# Substitutions in a nanobody against a Bacillota PC4 domain protein

The target was the transcriptional coactivator p15 (PC4) C-terminal domain-containing protein from Bacillota.

Target sequence: MARKSSEPIQFTIEETIGVLSTTANGWQKELNLVSWNGAQPKFDIRSWSPDHTKMGKGITLTNDEMAALKETIQAAGL

Starting nanobody, numbered sequentially: QVQLVESGGGLVQAGGSLRLSCGASGTPFIFDTMGWYRQASGKQRELVASITDDGDTNYADSVKGRFTISRDNAKNTVYLQMNSLKPEDTAVYYCKASLYVADEDYEYWGQGTQVTVSS

A model of the two together, with the target as the first chain:
């Protein structure tokens, strides 16, 4: 992996797909489409503050990874 | 733009204490690791202490028992409590923050704060 020293990290939530859970303090774990640094949007699962000004750790998924996740969920009967 | 700003450095007598702070701005992210490095004149920059977002710490042997690192994720701030200071602790102290997001590693440094310990 390349180390990106002093570079900005910018993002745009292109689509809000769904809320998976909400904590007592209003943070929401969400599935969104997010563009990172102007790249093509990827699926993103992570917690966000209510005003979306702060974010927790999360994971990005490509279109292929999301499709594989869908198949995995269906195969497990969930 | 991500910026790390250190504060709390200065001149202190041996045996004294200082508390360094480093606030991060320009980012909604909680960093994976934050920490302190120091560089004495004529020497290489060395790790002093680091702390992960879930609270795991690592210390240089030379500061164990005297320095305590902590962080406040809500304020995106890392602290270094320095007790029982020695002249050998004299250095420029740099804040470092890192995170892994969207399959990329990011690393940020502050401009440093001078700590001078007189005998």
């Amino acid at each position: 992996m390349a180390r990106k020293s002093s570079e900005p990290i910018q993002f745009t939530i292109e689509e809000t797909i769904g809320v998976l859970s909400t904590t007592a303090n209003g943070w929401q774990k969400e599935l969104n489409l997010v563009s990172w640094n102007g790249a093509q949007p990827k699926f993103d699962i992570r917690s966000w503050s209510p005003d979306h000004t702060k974010m927790g750790k999360g994971i990005t998924l490509t279109n292929d990874e999301m499709a594989a996740l869908k198949e995995t969920i269906q195969a497990a009967g969930l | 733009q991500v910026q790390l700003v250190e504060s709390g450095g200065g001149l202190v007598q041996a045996g004294g204490s200082l508390r360094l702070s480093c606030g991060a701005s320009g980012t909604p992210f909680i960093f994976d690791t934050m920490g302190w490095y120091r560089q004495a004149s004529g020497k290489q920059r060395e790790l002093v202490a680091s702390i992960t977002d879930d609270g795991d710490t690592n210390y240089a042997d030379s500061v164990k028992g005297r320095f305590t690192i902590s962080r406040d994720n809500a304020k995106n701030t890392v602290y270094l409590q320095m007790n029982s200071l020695k002249p050998e602790d004299t250095a420029v102290y740099y804040c470092k923050a890192s995170l892994y997001v969207a399959d990329e590693d990011y690393e940020y440094w502050g401009q440093g704060t001078q700590v001078t310990v007189s005998s």

All structures and all effects on binding described here were computed, not measured.

## The binder's CDR1 and CDR3 loops

In trial 1, the predicted affinity conferred by P28R+E104S+D105N+E107K trailed that of the starting design, which remained the baseline. The substitutions removed acidic groups from CDR3 and added positive charge to both loops. Neither design could be placed reliably on the target, so contacts could not explain the difference.

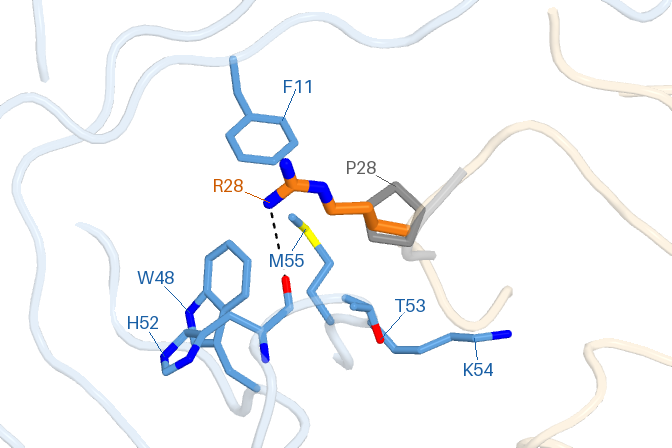
P28R near target Phe11, Lys54 and Met55, with the old side chain in gray, the new one in orange and target residues in blue. Each close-up shows one of several predicted models, with close polar atoms joined by dashes; only those that persist from model to model count as bonds in the text.

In trial 2, the modelled interface after Y100L+D103H+Y106P+Y108H was plausibly less stable, and the baseline was kept. CDR3 gave up its tyrosines at 100, 106 and 108 and gained a backbone-restricting proline, but the binding mode was too uncertain to suggest a cause.

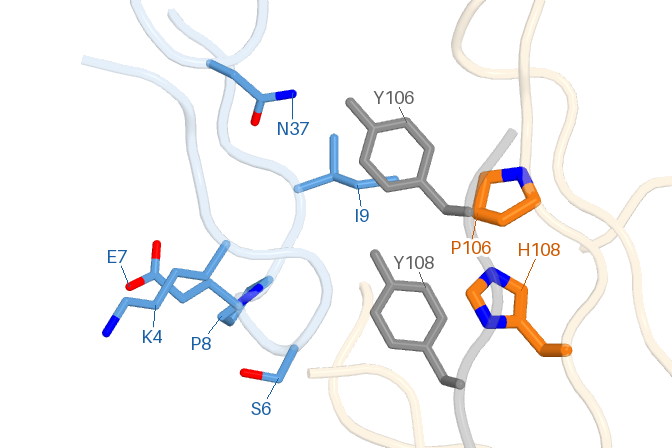
Y106P and Y108H near target Lys4, Ser6, Glu7 and Ile9.

Trial 3 placed E104D+D105E on the binder; predicted affinity roughly matched the baseline, which stayed in place. The exchange altered side-chain length while preserving negative charge, and the pose remained unresolved.

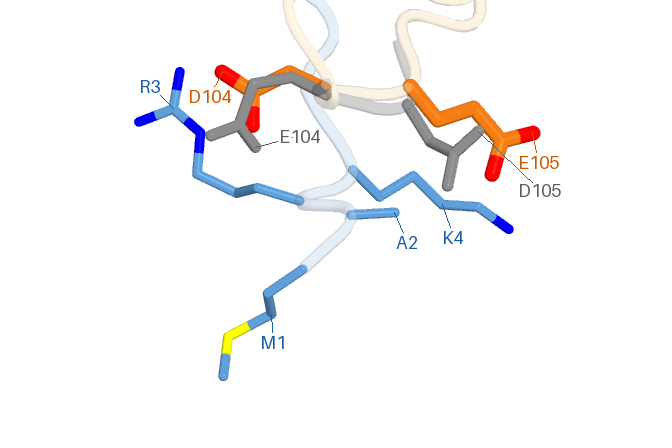
E104D and D105E near target Met1, Ala2, Arg3 and Lys4.

The P28G+F29Y+I30F+Y106K variant of trial 4 brought no clear gain or loss in predicted binding and was not adopted. A more flexible, more aromatic CDR1, combined with a lysine in CDR3, still gave no dependable placement.

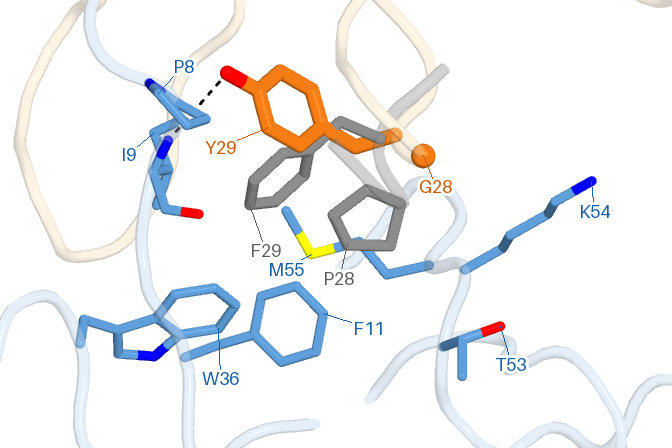
P28G and F29Y near target Ile9, Phe11, Trp36 and Met55.

In trial 5, the predicted effect of F29R+E104V was to strengthen binding greatly, and this variant became the baseline. A defined pose emerged, with binder Arg29 lying against target Met55, Gly56 and Lys57. Arginine's long chain can pack on a surface while leaving its charged tip in solvent, which may suit this loop. Binder Val104 had no consistent contact, although removing the acid there could also have mattered. The contributions were not separated.

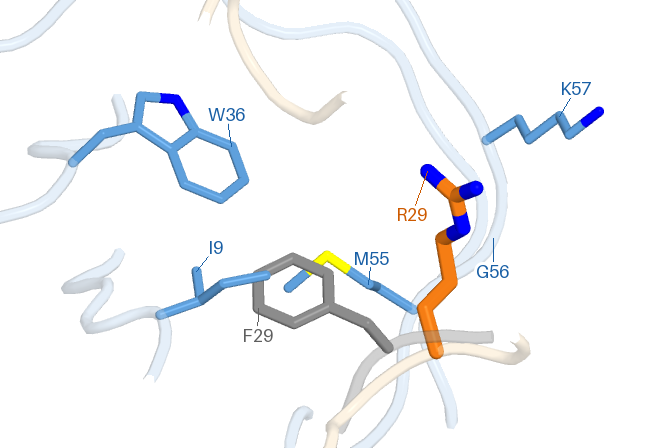
F29R near target Ile9, Trp36, Met55, Gly56 and Lys57.

## The target's N-terminal segment and Lys54–Lys57 loop

For trial 6, our model suggested that T27E+E107D hindered recognition of the target, so the pair was set aside. Binder Glu27 kept the backbone hydrogen bond that Thr27 had made to target Lys54 and added a salt bridge to it. However, backbone hydrogen bonding at binder position 107 moved from target Ser6 to Ser5, and binder Pro28 lost its packing on target Phe11. The added charge pair apparently did not compensate for these rearrangements.

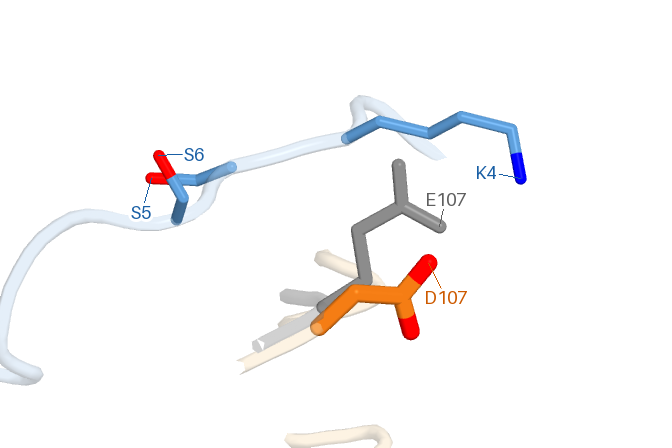
E107D near target Lys4, Ser5 and Ser6.

In trial 7, the computed affinity conferred by P28I+A102V+E107W+Y108L fell far below that of the baseline, which was retained. In that baseline, binder Pro28 packed on target Phe11 and Met55, and binder Ala102 on target Trp36. Binder Glu107 and Tyr108 hydrogen-bonded to target Ser6 and the Glu7 backbone, respectively. The variant had no reliable pose. Added bulk or the loss of polar groups could have been responsible, but no single substitution was isolated.

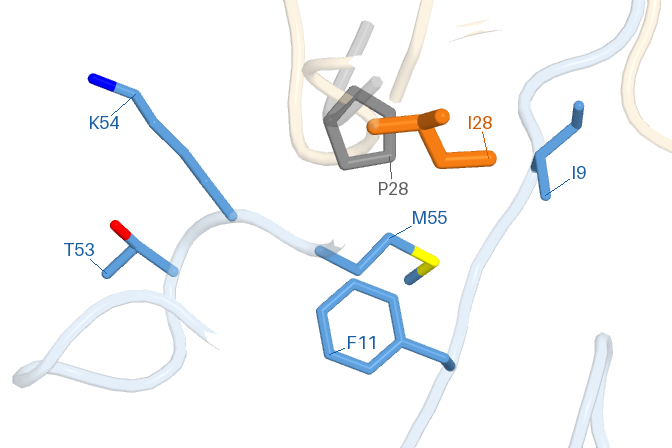
P28I near target Ile9, Phe11, Lys54 and Met55.

In trial 8, the modelled interface after P28M+Y100I+D105Y+E107D was plausibly more stable, and the variant became the baseline. The pose shifted. Binder Met28 packed on target Ile9 and Met55, where Pro28 had touched Phe11 and Met55. Binder Thr27 left target Lys54 to pack on Met55 and bond with its backbone, as Pro28 had done, while binder Arg29 moved its packing to target Trp27.

In CDR3, Ile100 reached target Met1, whereas Tyr100 had lacked a steady partner. Binder Asp105 had only grazed target Ser6, but Tyr105 packed on Arg3 and paired its backbone with Ala2 and Lys4. Binder Asp107 extended that pairing to target Lys4 and Ser6 and hydrogen-bonded to Ser5. This strand-like arrangement may underlie the gain. E107D had also appeared in the unfavorable trial 6, so it did not ensure improvement by itself.

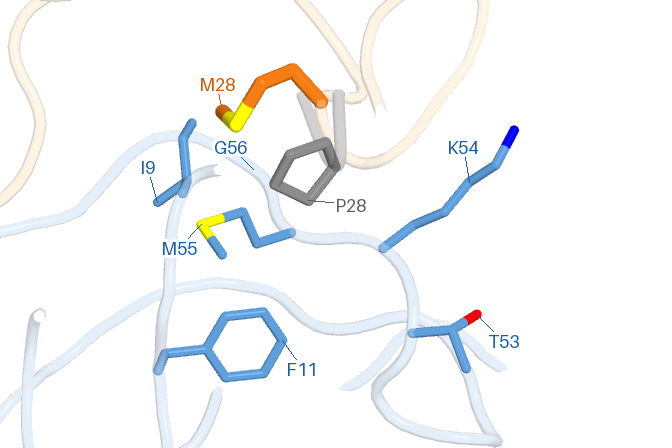
P28M near target Ile9, Phe11, Lys54 and Met55.

Trial 9 placed T33D+L99V on the binder; predicted affinity increased, and both substitutions were carried forward. Binder Leu99 had only brushed target Ile9, whereas the shorter Val99 packed on Lys57, whose long chain offers a nonpolar surface. Binder Gly26 also gained a backbone hydrogen bond to target Lys54. Binder position 33 made no persistent contact as either threonine or aspartate, so any contribution from it was unexplained.

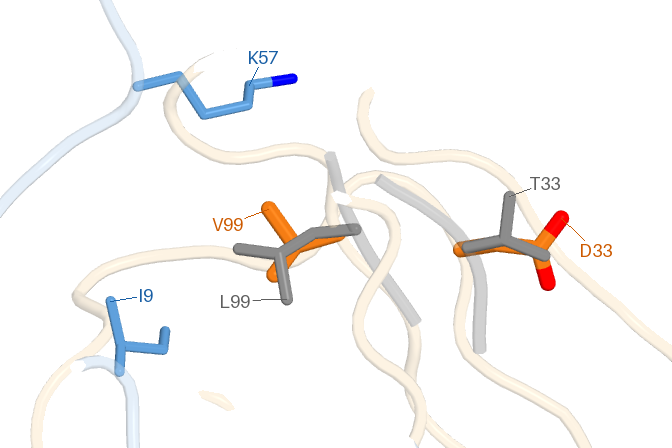
L99V and T33D, shown with target Ile9 and Lys57.

## Side chains along the two contact surfaces

The Y105V+Y106L variant of trial 10 was predicted to bind much worse and was dropped. Binder Val105 preserved the backbone pairing with target Ala2 and Lys4 and packed on Met1 and Arg3. Binder Leu106 still touched target Ile9 but lacked Tyr106's packing on Lys4 and hydrogen bond to Asn37. Binder Val101 also lost target Ile9, and binder Asp107 lost target Ser5. Backbone pairing thus seemed insufficient without the support of one or both tyrosines.

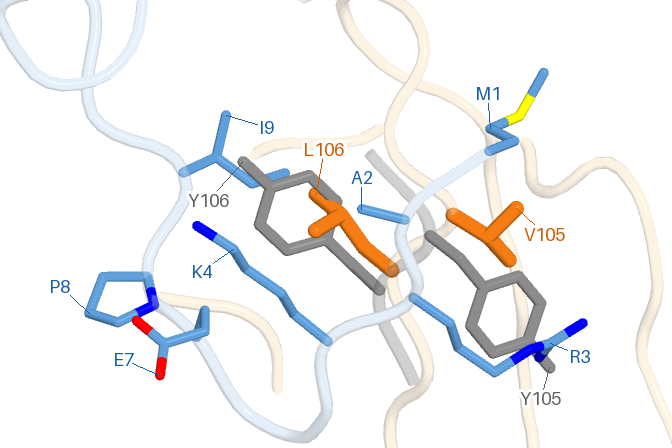
Y105V and Y106L near target Ala2, Arg3, Lys4 and Ile9.

In trial 11, the computed effect of R29F+V104E was to weaken binding greatly, and the baseline stood. These substitutions restored the starting residues. Binder Phe29 packed on target Ile9, Trp36 and Met55, giving up Arg29's contact with Trp27 and backbone bond with Met55. Binder Met28 took up that backbone pairing, while binder Gly26 and Thr27 lost their hold on target Lys54 and Met55. Binder Glu104 formed a salt bridge with target Lys4 in place of Val104's packing on Ala2 and Lys4. The new contacts looked chemically reasonable, but may have cost CDR1 its alignment and CDR3 a nonpolar contact.

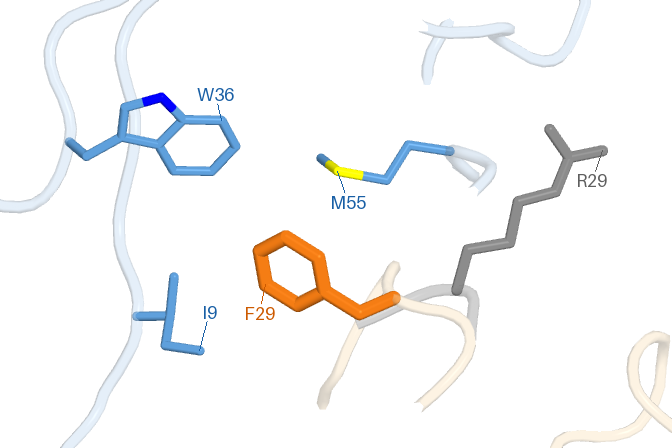
R29F near target Ile9, Trp36 and Met55, with the old binder laid onto the new pose.

For trial 12, our model suggested that G26S+I30L hindered recognition, and the baseline was unchanged. Binder Ser26 made only marginal contact with target Lys54, to which Gly26 had formed a backbone hydrogen bond. Binder Leu30 did not maintain Ile30's packing on target Lys57, and binder Thr27 stopped packing on target Met55. New contacts from binder Gln1 to target Pro8 and Ile9 evidently did not offset these losses. Glycine's backbone freedom and isoleucine's branching may both help CDR1 fit here.

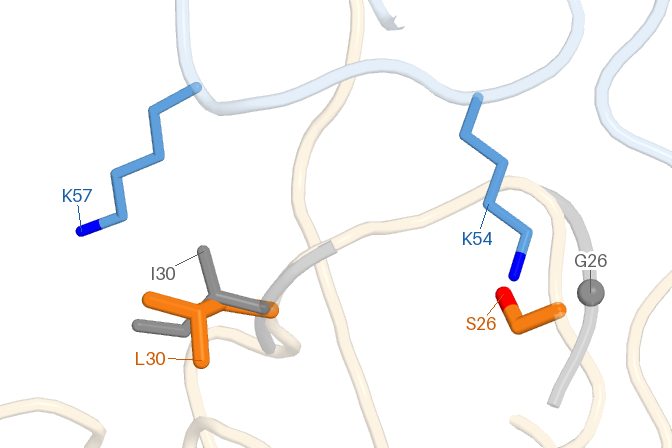
G26S and I30L near target Lys54 and Lys57.

In trial 13, the predicted affinity conferred by M28N+V99I+V104D+Y105E lay far below that of the baseline, and the variant was discarded. No credible pose was found. Polar or acidic groups had replaced binder Met28, Val104 and Tyr105, which packed on target Ile9 and Met55, Ala2 and Lys4, and Arg3, respectively. Binder Val99, against target Lys57, had also been enlarged. Loss of packing on both surfaces was a possible explanation, despite the complementary charge offered to the target's basic N-terminus.

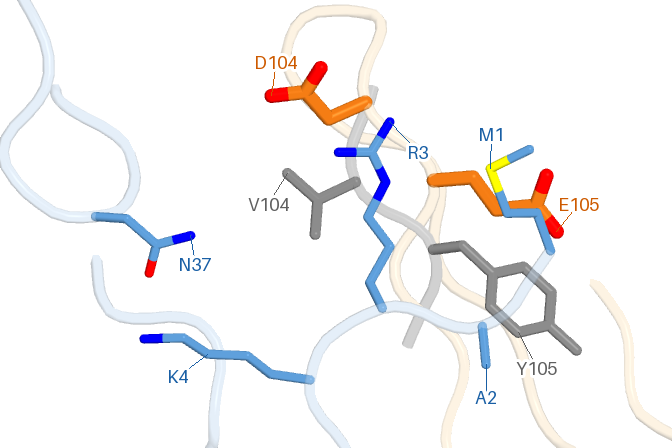
V104D and Y105E near target Met1, Ala2, Arg3 and Lys4.

## The CDR2 edge and neighboring loop contacts

In trial 14, the modelled interface after D53S+Y106G was plausibly much less stable, so the baseline was kept. Binder Ser53 could not replace Asp53's salt bridge with target Lys57. Binder Gly106 merely skimmed target Ser6, Glu7 and Ile9, with no side chain to pack on Lys4 or reach Asn37. Nearby, binder Ile100 left target Met1, and binder Tyr105 lost its backbone bond with target Ala2. As in trial 10, removal of Tyr106 accompanied a large predicted loss, although never as the only substitution.

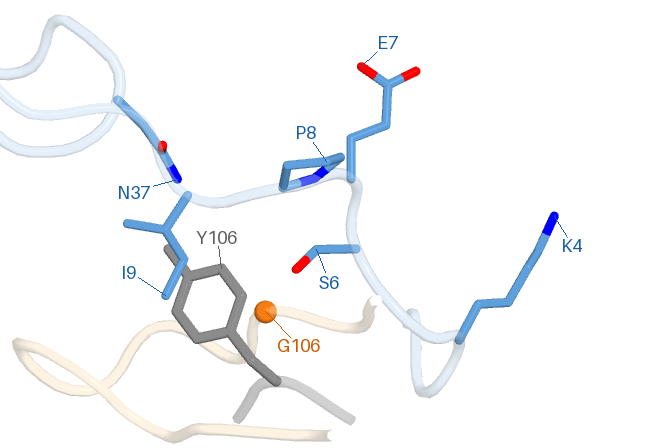
Y106G near target Lys4, Ser6, Ile9 and Asn37.

Trial 15 placed G26P+D53T+A102P+Y108L on the binder; predicted affinity decreased sharply, and none of the substitutions was retained. The pose became indeterminate. Prolines, which restrict the backbone and lack an amide hydrogen, replaced binder Gly26 beside target Lys54 and binder Ala102 against target Trp36. The acid that paired with target Lys57 and the tyrosine that contacted target Ser6 and Glu7 were also removed. Any of these could have contributed.

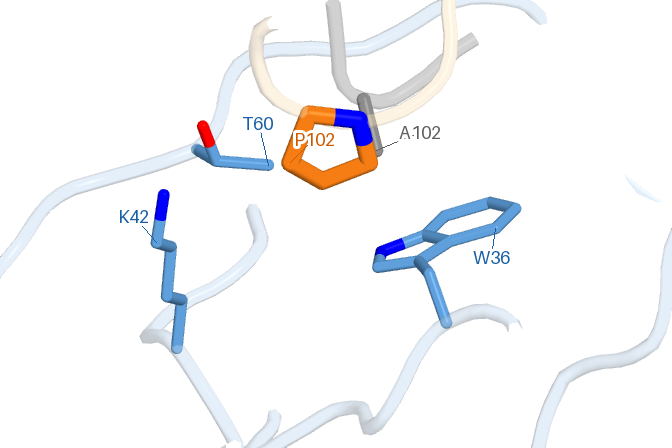
A102P near target Trp36, Lys42 and Thr60.

The R29F+N58E+I100Y+V104D variant of trial 16 was expected to bind much worse and was rejected. Binder Phe29 again packed on target Ile9, Trp36 and Met55, with the same loss of Gly26 and Thr27 contacts seen in trial 11. This recurrence suggested that R29F drove the CDR1 rearrangement. Binder Asp104 formed a salt bridge with target Lys4 and hydrogen-bonded to the Ala2 backbone. Binder Tyr100 packed on target Met1 as Ile100 had, and binder position 58 still had no stable contact. Because both trials also put an acid at 104, the penalty could not be assigned to Phe29 alone.

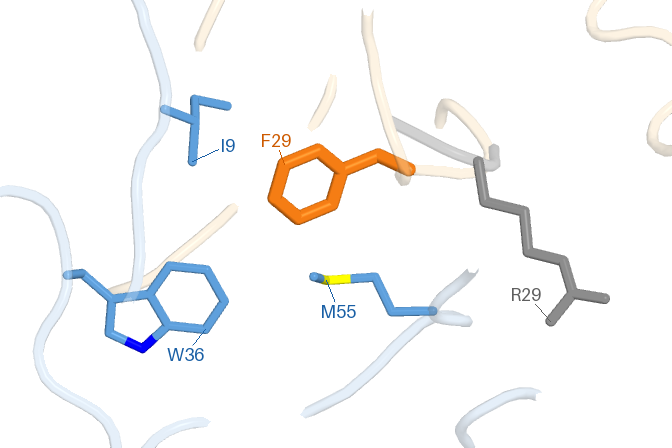
R29F in the trial 16 variant, near target Ile9, Trp36 and Met55, with the old binder laid onto the new pose.

In trial 17, the predicted effect of T27I+D103G was to weaken binding, and the baseline was retained. Binder Ile27 kept Thr27's contacts with target Met55 and added packing on Phe11 and Lys54. Binder position 103 touched the target only lightly as either aspartate or glycine, but binder Asp107 lost its hydrogen bond and packing with target Ser5. Glycine may have loosened CDR3, though the contacts did not establish this.

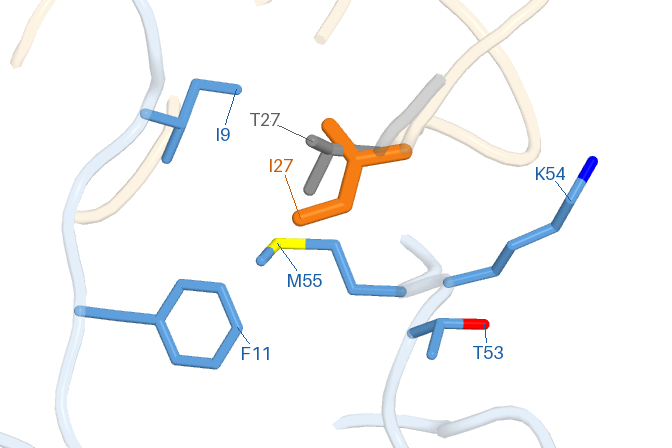
T27I near target Phe11, Lys54 and Met55.

## The resulting interface

The best design was that of trial 9, carrying P28M+F29R+T33D+L99V+Y100I+E104V+D105Y+E107D. It had a confidently modelled interface and was predicted to bind far better than the starting design.

Final sequence: QVQLVESGGGLVQAGGSLRLSCGASGTMRIFDDMGWYRQASGKQRELVASITDDGDTNYADSVKGRFTISRDNAKNTVYLQMNSLKPEDTAVYYCKASVIVADVYYDYWGQGTQVTVSS

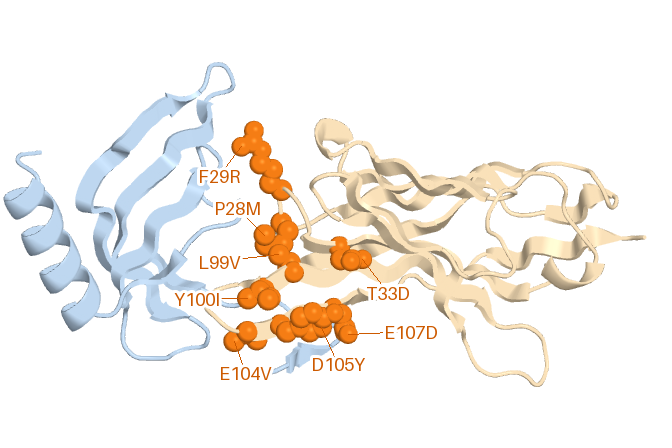
The final complex, with the target in pale blue, the binder in pale orange and side chains that differ from the start as orange spheres.

The predictions favor a CDR3 that runs along the target's N-terminal segment, pairing backbones through binder positions 105 and 107. The preferred side chains are tyrosines at 105, 106 and 108, against target Arg3, Lys4 and Ser6, and an aspartate at 107 that reaches target Arg3 and Ser5. Small or branched nonpolar residues at binder positions 99 to 102 and 104 cover target Met1, Ala2, Ile9, Trp36 and the chains of Lys4 and Lys57. Binder Lys96 lies near the like-charged target Arg3, a possible liability that was not tested.

In CDR1, the predictions favor glycine at 26 beside target Lys54, with Thr27 and Arg29 bonded to the target's Met55 backbone and Arg29 resting on target Trp27. Binder Met28 supplies flexible nonpolar packing on target Ile9 and Met55. Target Lys57 is met by packing from binder Ile30 and Val99 and by salt bridges from binder Asp32 and Asp53.

The predictions disfavor phenylalanine at 29 combined with an acid at 104, and variants that remove Tyr106, Tyr108 or Asp53 or introduce proline into CDR3, although these changes were only tested in combination. New salt bridges to target Lys4 or Lys54 did not bring a predicted gain when existing packing and backbone bonds were disturbed.